The target was ribosomal protein L7/L12 from Allokutzneria, possibly a single domain of it: MKIVPEGCDEFDVILLDAPGPRTPTLRIIREVTGWSIAEAREKIDNTPVLLLEATRKWRADQLKRRLADVGAKAEVRASE

The starting binder was a nanobody (VHH), numbered sequentially along its chain: QVQLQESGGGLVQAGGSLKLSCTASGLNFIILAMGWFRQIARKKREFVASIRVHRNIINYLDSVKGRFIISRDDAKNTLYLQMNSLKPEDTAVYYCAALVYQLSGGELSKTEYWGQGTQVTVSS

Backbone model:
């Protein structure tokens, strides 16, 4: 059974863990999601978190790289 | 692991209404989509309605359009199905299903979960 129809070449970015410094991680996450500081803080403490849905591969890879640079672990997965 | 618990089924006269609920509980998951399916006696389980949670895309089985309304309370991880103008042919066991990203042991997977079902009986 398939609940969701197949998508195009689109990608999700999922935050898996954020053990590094909180401030730089929160800044990156708020920039891409638009969340408040309180909302972003709650999300970081309750991984996994969907940061982007159905975005281009280059954008997803860039976000994953930016998060890795500050010690956060994220994964890029095809939306479909 | 994720568990889905349906409620709200029962016996109702034709033309009546019922509201089904389905609550998702568990740890370390992200709900991508939820939906309702039904099992009419002696028939295959059929799709009724679905919602893609983050894109807010809703689909309905043609025969329930205009009568059934799917909705969701994101804060409670609860899916609803408002069933109006019910007909005897709507009699079935209604199942909730969810597609999730599940993180377990550092590994992310995309998994489907199903509830145990709730009976809806529409008398003429």
């Amino acid at each position: 059974m398939k609940i969701v129809p197949e998508g195009c070449d689109e990608f999700d970015v999922i935050l898996l863990d954020a053990p590094g410094p909180r401030t730089p991680t929160l800044r990156i996450i708020r920039e891409v999601t638009g969340w408040s500081i309180a909302e972003a803080r709650e999300k970081i403490d309750n991984t996994p978190v969907l940061l982007l849905e159905a975005t281009r591969k280059w954008r997803a890879d860039q976000l994953k790289r930016r998060l890795a640079d500050v010690g956060a672990k994220a994964e890029v997965r095809a939306s479909e | 692991q994720v568990q889905l618990q349906e409620s709200g089924g029962g016996l109702v006269q034709a033309g009546g209404s019922l509201k089904l609920s389905c609550t998702a509980s568990g740890l370390n998951f992200i709900i991508l989509a939820m939906g309702w399916f039904r099992q009419i006696a002696r028939k295959k389980r059929e799709f009724v309605a679905s919602i893609r949670v983050h894109r807010n895309i809703i689909n309905y089985l043609d025969s329930v359009k205009g009568r059934f309304i799917i909705s969701r309370d994101d804060a409670k991880n609860t899916l609803y199905l408002q069933m109006n103008s019910l007909k005897p042919e709507d009699t079935a066991v209604y199942y909730c299903a969810a597609l999730v990203y599940q993180l377990s042991g550092g590994e992310l997977s995309k998994t489907e979960y199903w509830g145990q079902g709730t009976q809806v009986t529409v008398s003429s």

All structures and binding outcomes described here were predicted by computation, and none was measured in an assay.

The first round introduced I30V in CDR1, and the variant was a better predicted binder than the starting design. The binder's Ile30 had rested against Pro48, Val49 and Leu50 of the target, whereas valine, one carbon shorter, only grazed Pro48 and Leu50. Valine kept the nonpolar character suited to this patch, but the lighter contact did not explain the gain. The variant became the current lead.

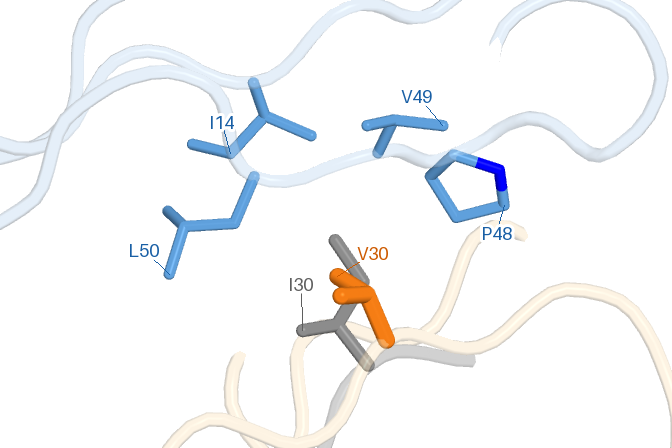
I30V near target Pro48, Val49 and Leu50, with the old side chain in gray, the new one in orange and target residues in blue. Only one of the repeated predictions is pictured each time, with dashes for its possible hydrogen bonds; the text counts only contacts that most of the models share.

With Y101D+K110G, both in CDR3, computed binding went down sharply. In the current lead, Tyr101 hydrogen-bonded to the target's Asp12 and lay against Ile14 and Arg77, while Lys110 hydrogen-bonded to the target backbone at Ala78 and Ser79. The variant could not be placed reliably on the target. Aspartate would bring a negative charge near Asp12, and glycine has no side chain to reach the backbone, so either substitution could have been responsible.

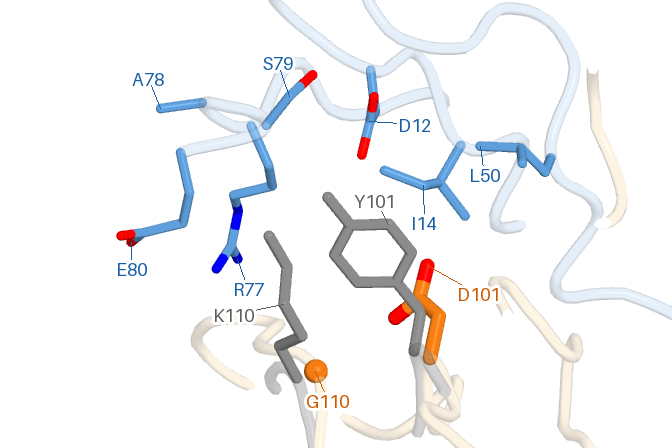
Y101D+K110G laid onto the earlier design's pose, near target Asp12, Ile14, Arg77, Ala78 and Ser79.

L108I, also in CDR3, left predicted binding essentially unchanged. The binder's Leu108 covered Ile14, Leu16, Glu75 and Arg77 on the target's strands and formed a backbone hydrogen bond to Arg77. Isoleucine preserved all of this except the contact with Ile14, suggesting that the site tolerated a branched hydrocarbon of the same size. The current lead kept leucine.

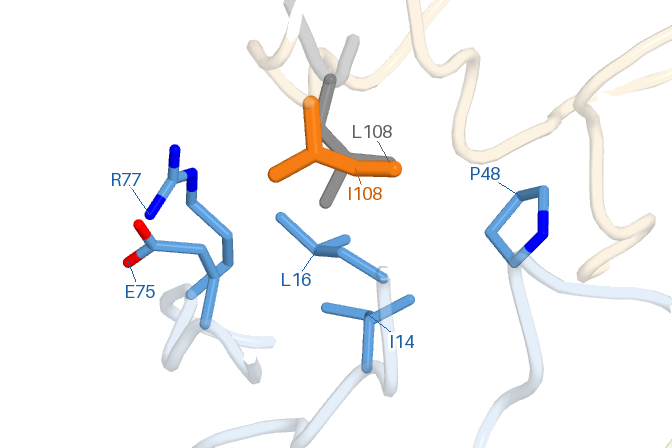
L108I beside target Ile14, Leu16, Glu75 and Arg77.

The CDR3 pair L103W+L108K gave a much poorer predicted binder. Leu103 had sat against the target's Leu16 and Pro48, next to the surface covered by Leu108. No dependable binding geometry emerged for the variant. A bulky ring at 103 may have crowded the site, or a charge at 108 may have been ill suited to Ile14 and Leu16, but the round could not separate these possibilities.

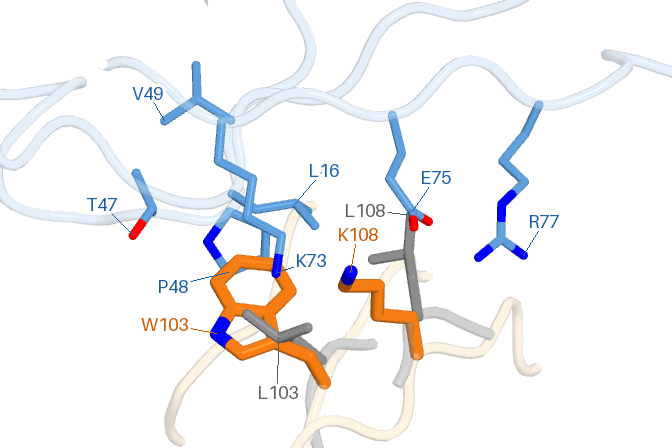
L103W+L108K laid onto the earlier design's pose, near target Leu16, Pro48, Glu75 and Arg77.

V30S+L108D was likewise predicted to bind far more weakly, and its position on the target was uncertain. Serine replaced the light nonpolar contact of Val30 with the target's Pro48 and Leu50. Aspartate put a short, charged side chain where Leu108 had met target Ile14, Leu16 and Glu75. Both substitutions plausibly sacrificed hydrophobic contact, and the aspartate might also have been repelled by Glu75.

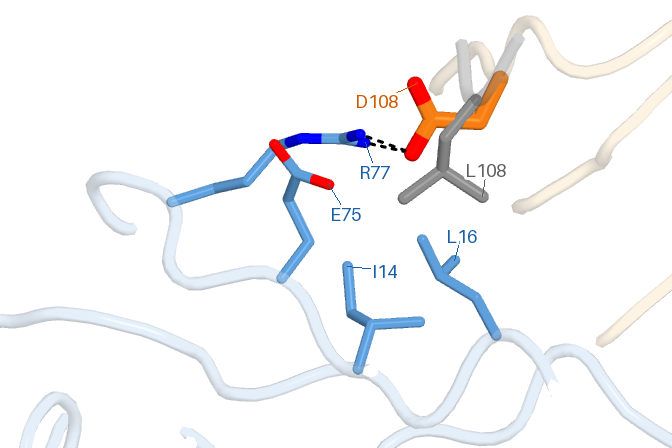
L108D near target Ile14, Leu16, Glu75 and Arg77.

The next round combined R52S+Y101S, in CDR2 and CDR3, and the result was greatly inferior by the score. The binder's Arg52 had formed a salt bridge with target Glu53, and Tyr101 had spanned target Asp12, Ile14 and Arg77. Serine offers neither the charge of the former nor the reach and flat surface of the latter. The variant had no well-defined placement, so the share of each loss remained unknown.

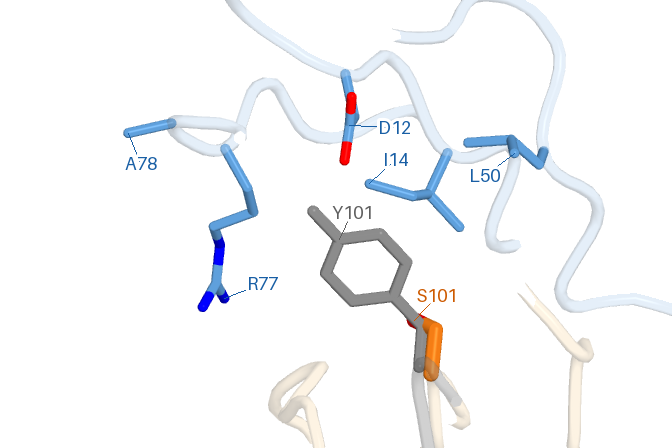
Y101S laid onto the earlier design's pose, near target Asp12, Ile14 and Arg77.

L32I+H54L, in CDR1 and CDR2, was predicted to bind far more tightly. The binder's His54 had met only Leu50 of the target, but leucine extended along Leu50, Leu51 and Leu52. At position 32, firm contact with target Leu50 gave way to a light touch on Leu50 and Glu53. Elsewhere, Val30 reached target Val49 and Tyr101 reached Leu50, while Leu108 lost its backbone hydrogen bond to Arg77. Better burial of the target's run of leucines was a likely explanation, although neither substitution was tested alone. Both were carried forward in the new current lead.

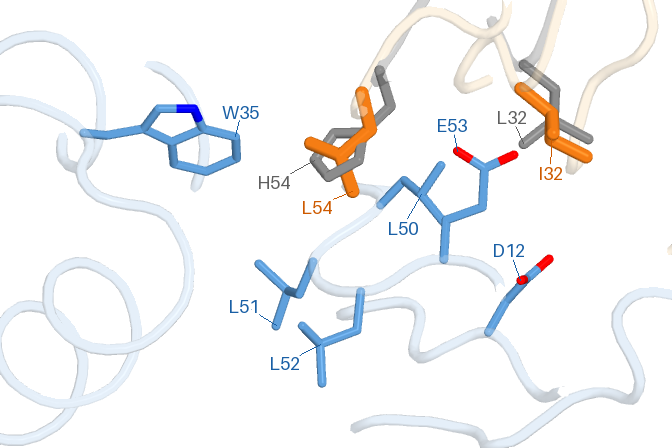
L32I+H54L beside target Leu50, Leu51, Leu52 and Glu53.

Computed binding went down with S50V+R55N, both in CDR2. The binder's Arg55 had lain against target Glu53, which the shorter, neutral asparagine scarcely reached. Position 50 merely traded a marginal contact with target Val4 for one with Ile3. The binder's Leu99 gained contact with Ile3 and Val4, but this did not compensate. Removing a positive side chain from beside Glu53 may have contributed to the decline.

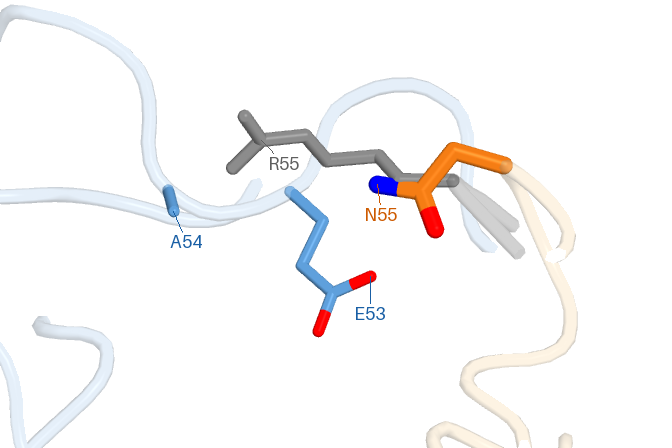
R55N near target Glu53 and Ala54.

G105N+K110R, within CDR3, also produced a poorer predicted binder. Position 105 had no persistent contact with the target as either residue. Arg110 leaned on target Ser79 but did not reproduce the lysine's hydrogen bonds to the backbone of Ala78 and Ser79. Contacts of Arg55 with target Glu53 and of Leu103 with target Pro48 disappeared too. Positive charge alone may have been insufficient at 110, though replacing a flexible glycine could also have disturbed the loop.

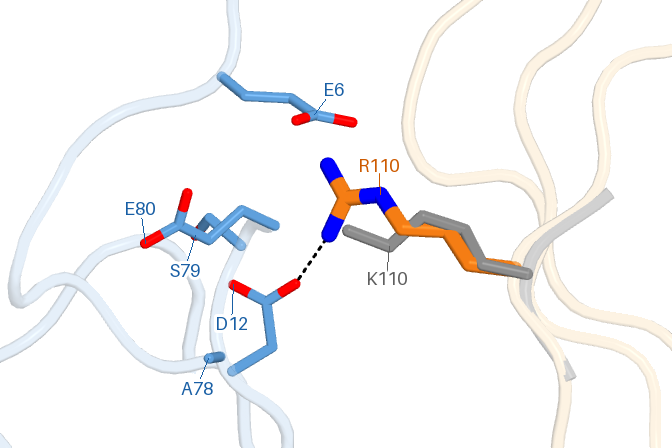
K110R near target Ala78, Ser79 and Glu80.

The single substitution L108M was predicted to bind much more weakly. In the current lead, Leu108 rested on target Ile14, Leu16 and Arg77. Methionine gave up Leu16, added Glu75 and restored the backbone hydrogen bond to Arg77. Meanwhile, Arg55 left target Glu53, Tyr101 left target Leu50, and Lys110 lost its bond to target Ala78. The longer, unbranched chain apparently seated the binder differently, indicating that hydrophobicity was not the only requirement here.

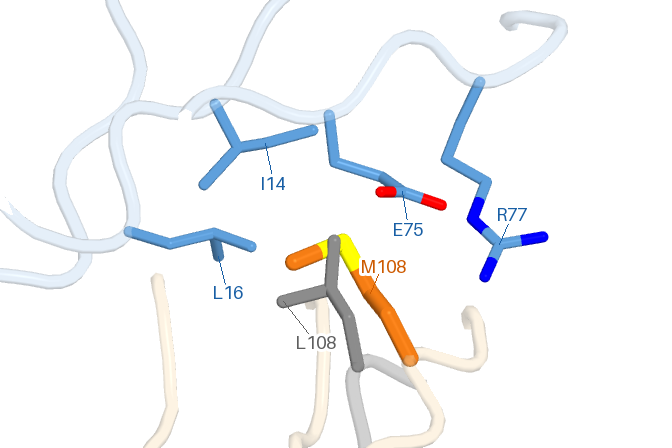
L108M beside target Ile14, Leu16, Glu75 and Arg77.

I31K+K110L, in CDR1 and CDR3, was far inferior by the score. Ile31 had brushed target Leu50, whereas lysine found no lasting partner. Leu110 lay against target Glu80, but its hydrocarbon side chain could not replace the hydrogen bonds to Ala78 and Ser79. Leu108 regained its backbone bond to target Arg77, while Arg55 and Tyr101 lost contact with target Glu53 and Leu50, respectively. The missing donor at 110 was a plausible cause, though an effect of Lys31 could not be excluded.

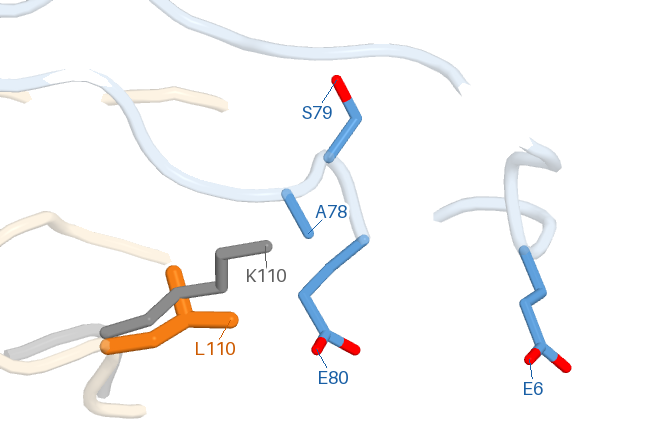
K110L near target Ala78, Ser79 and Glu80.

G35W, at the end of CDR1, made no appreciable difference to computed binding. Glycine had been only marginally in contact with target Ile3, and tryptophan made no consistent contact despite its size. A salt bridge appeared between the binder's Arg55 and target Glu53, without a net benefit. Position 35 seemed to contribute little to the interface, and the substitution was not retained.

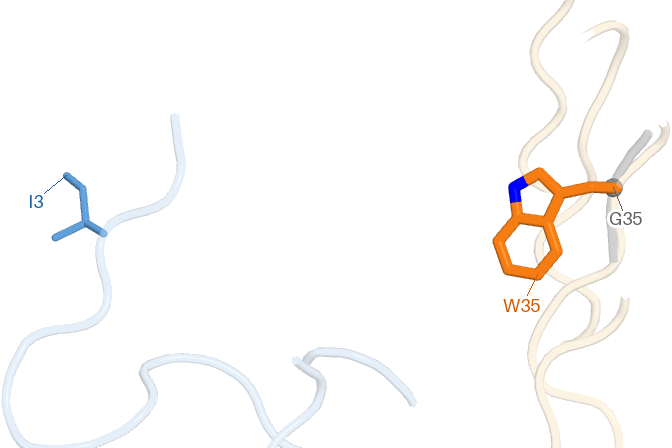
G35W near target Ile3.

With L54N in CDR2, computed binding fell steeply. Asparagine stayed against target Leu50 and reached Glu53, but relinquished Leu51 and Leu52. Because asparagine is close to leucine in size but polar, the result suggested that this stretch of the target strand favored a nonpolar partner.

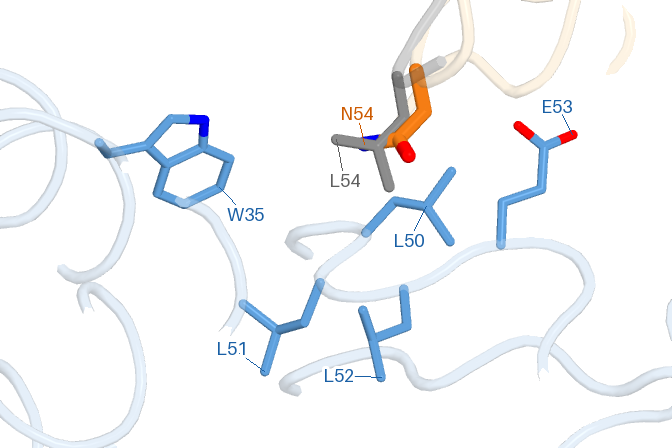
L54N beside target Leu50, Leu51, Leu52 and Glu53.

L108W yielded a much poorer predicted binder. Tryptophan retained target Ile14, Leu16 and Arg77, added Pro48 and Glu75, and formed the backbone hydrogen bond to Arg77. However, the binder's Leu103 lost Pro48, Arg55 lost Glu53, and Lys110 lost its bond to Ala78. New contacts of Leu54 with target Glu53 and of Lys110 with target Ser79 did not offset this. The large ring probably enlarged its own footprint at the expense of its neighbors' fit.

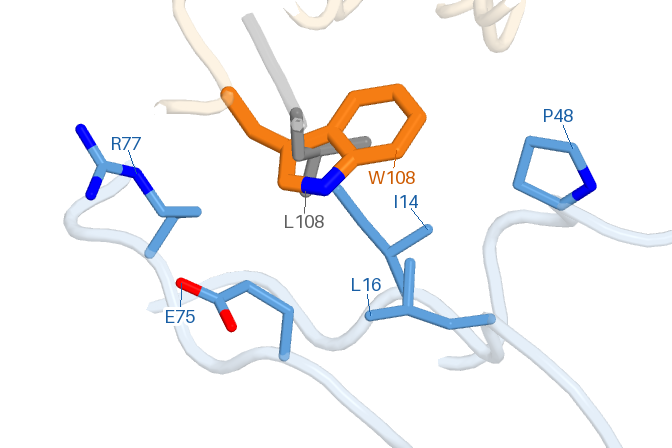
L108W beside target Ile14, Leu16, Pro48, Glu75 and Arg77.

The L54F variant was predicted to bind more weakly, although the drop was smaller than with asparagine. Phenylalanine maintained contact with target Leu50, Leu51 and Leu52 and also reached Glu53. The binder's Val30 lost target Leu50, and Leu108 recovered its backbone bond to Arg77. The ring seemed to supply the hydrophobic surface that the site favored, but in a shape that fitted less well than leucine.

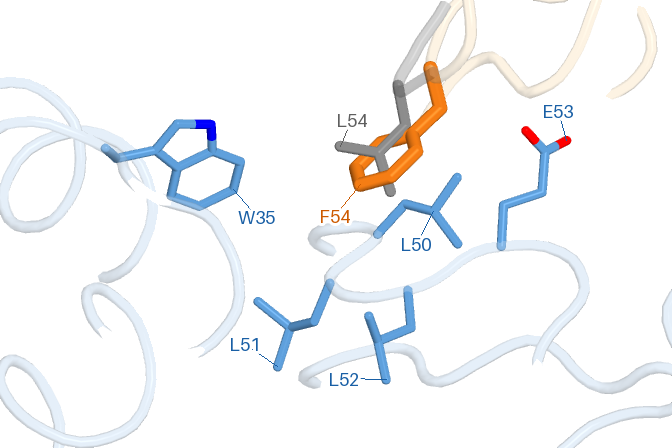
L54F beside target Leu50, Leu51, Leu52 and Glu53.

R55N+L108K was markedly inferior by the score. Asn55 again made only glancing contact with target Glu53. Lys108 formed a salt bridge with target Glu75 and kept against Arg77, hydrogen-bonding to it through the backbone, but it abandoned Ile14 and Leu16 and brought its charge close to that of Arg77. Tyr101 and Gln102 gained hydrogen bonds to target Ala78 and Arg77, and Leu54 reached target Glu53. Conversely, Val30 lost target Val49, Tyr101 lost Leu50, and Lys110 lost Ala78. The new polar interactions apparently could not make up for lost packing and charge repulsion, although the cost could not be assigned to one substitution.

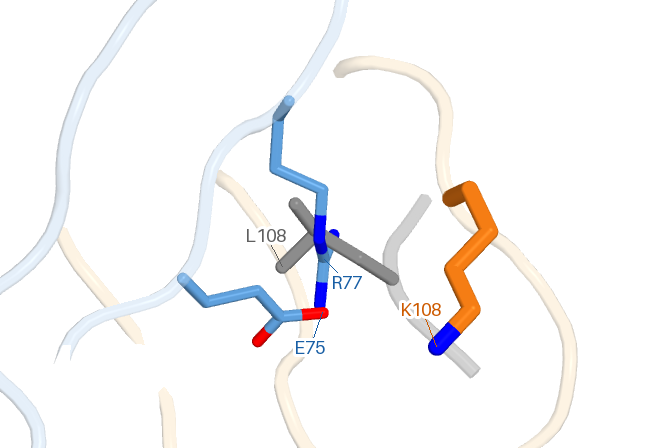
L108K near target Glu75 and Arg77, with the old binder laid onto the new pose.

Computed binding went down heavily with K110Y. Tyrosine settled against target Glu80 and made neither of the lysine's hydrogen bonds to the backbone of Ala78 and Ser79, while Leu108 regained its bond to Arg77. This round isolated position 110. Together with the arginine and leucine variants, it suggested that lysine's flexible chain and terminal amino group were particularly suited to the backbone carbonyls at the end of the target.

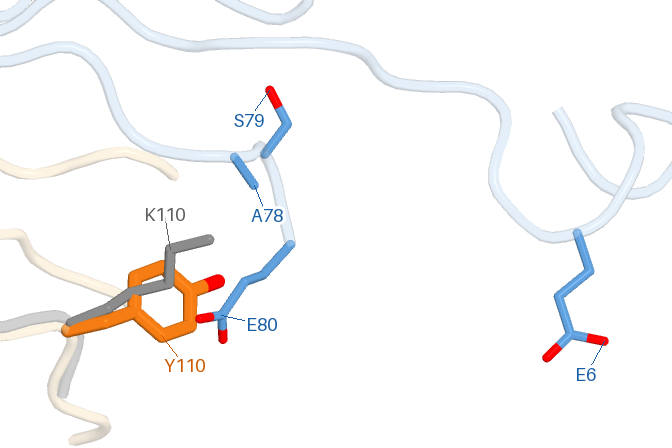
K110Y near target Ala78, Ser79 and Glu80.

L108E+E112Y, both in CDR3, gave a far poorer predicted binder. Leu108 had covered target Ile14, Leu16 and Arg77, whereas Glu112 had only skimmed target Met1, Lys2 and Ile3. The variant's location on the target could not be established. An acid at 108 would face hydrophobic residues and the nearby Glu75, consistent with the earlier aspartate variant, but the tyrosine may also have played a part.

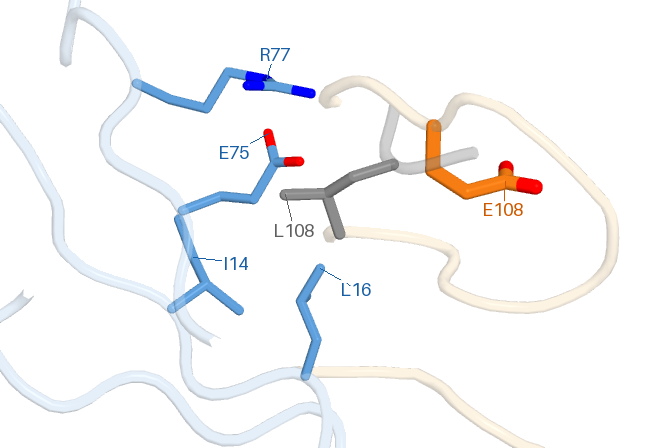
L108E laid onto the earlier design's pose, near target Ile14, Leu16, Glu75 and Arg77.

L54S was predicted to bind much more weakly. Serine hydrogen-bonded to target Glu53 but gave up the packing against Leu50, Leu51 and Leu52, and the binder's Val30 lost target Val49. As with asparagine, a polar side chain appeared to be a poor exchange for nonpolar coverage of this strand.

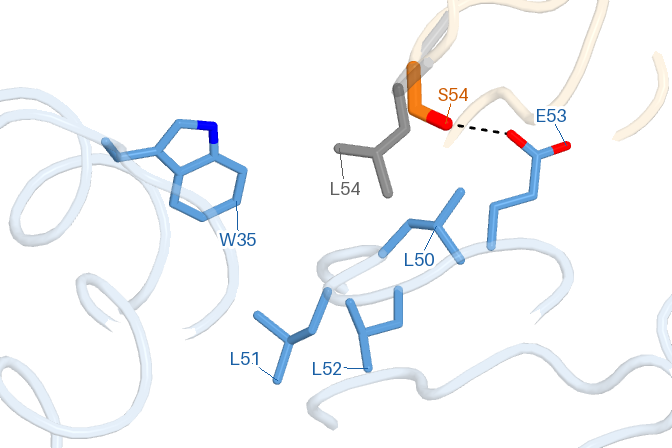
L54S beside target Leu50, Leu51, Leu52 and Glu53.

The best design overall therefore carried I30V+L32I+H54L. It was a far better predicted binder than the starting nanobody, and its interface was modelled with confidence. Its sequence was: QVQLQESGGGLVQAGGSLKLSCTASGLNFVIIAMGWFRQIARKKREFVASIRVLRNIINYLDSVKGRFIISRDDAKNTLYLQMNSLKPEDTAVYYCAALVYQLSGGELSKTEYWGQGTQVTVSS

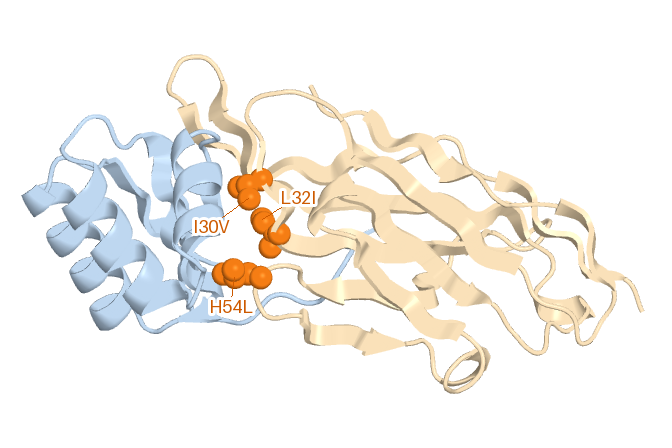
The final complex, with the target in pale blue, the binder in pale orange and the side chains that differ from the start as orange spheres.

Taken together, the predictions favored branched, nonpolar side chains of moderate size against the target's hydrophobic surfaces. The stretch from Pro48 to Leu52 was covered by the binder's Val30, Leu54 and Leu103. At position 54, leucine was preferred to phenylalanine and strongly preferred to asparagine or serine. The patch formed by target Ile14, Leu16 and Arg77 favored leucine at binder position 108, with isoleucine comparable in an earlier lead. Methionine and tryptophan were strongly disfavored there, as was every paired variant that placed a charge at that position.

Around these patches, the predictions favored keeping specific polar partners. Lys110 bonded to the target backbone at Ala78 and Ser79, and no variant lacking it matched the current lead. Tyr101 combined a hydrogen bond to target Asp12 with packing on Ile14, Leu50 and Arg77, while Arg52 and Arg55 met target Glu53, although these three binder positions were changed only in pairs of substitutions. The final model also placed the binder's Phe37 on target Met1 and Ile3, Ala97 on Ile3, and Asp74 in a salt bridge with target Lys43, none of which was varied. The changes to avoid, according to the predictions, were those that gained bulk, a hydrogen bond or a salt bridge at the cost of the existing nonpolar fit.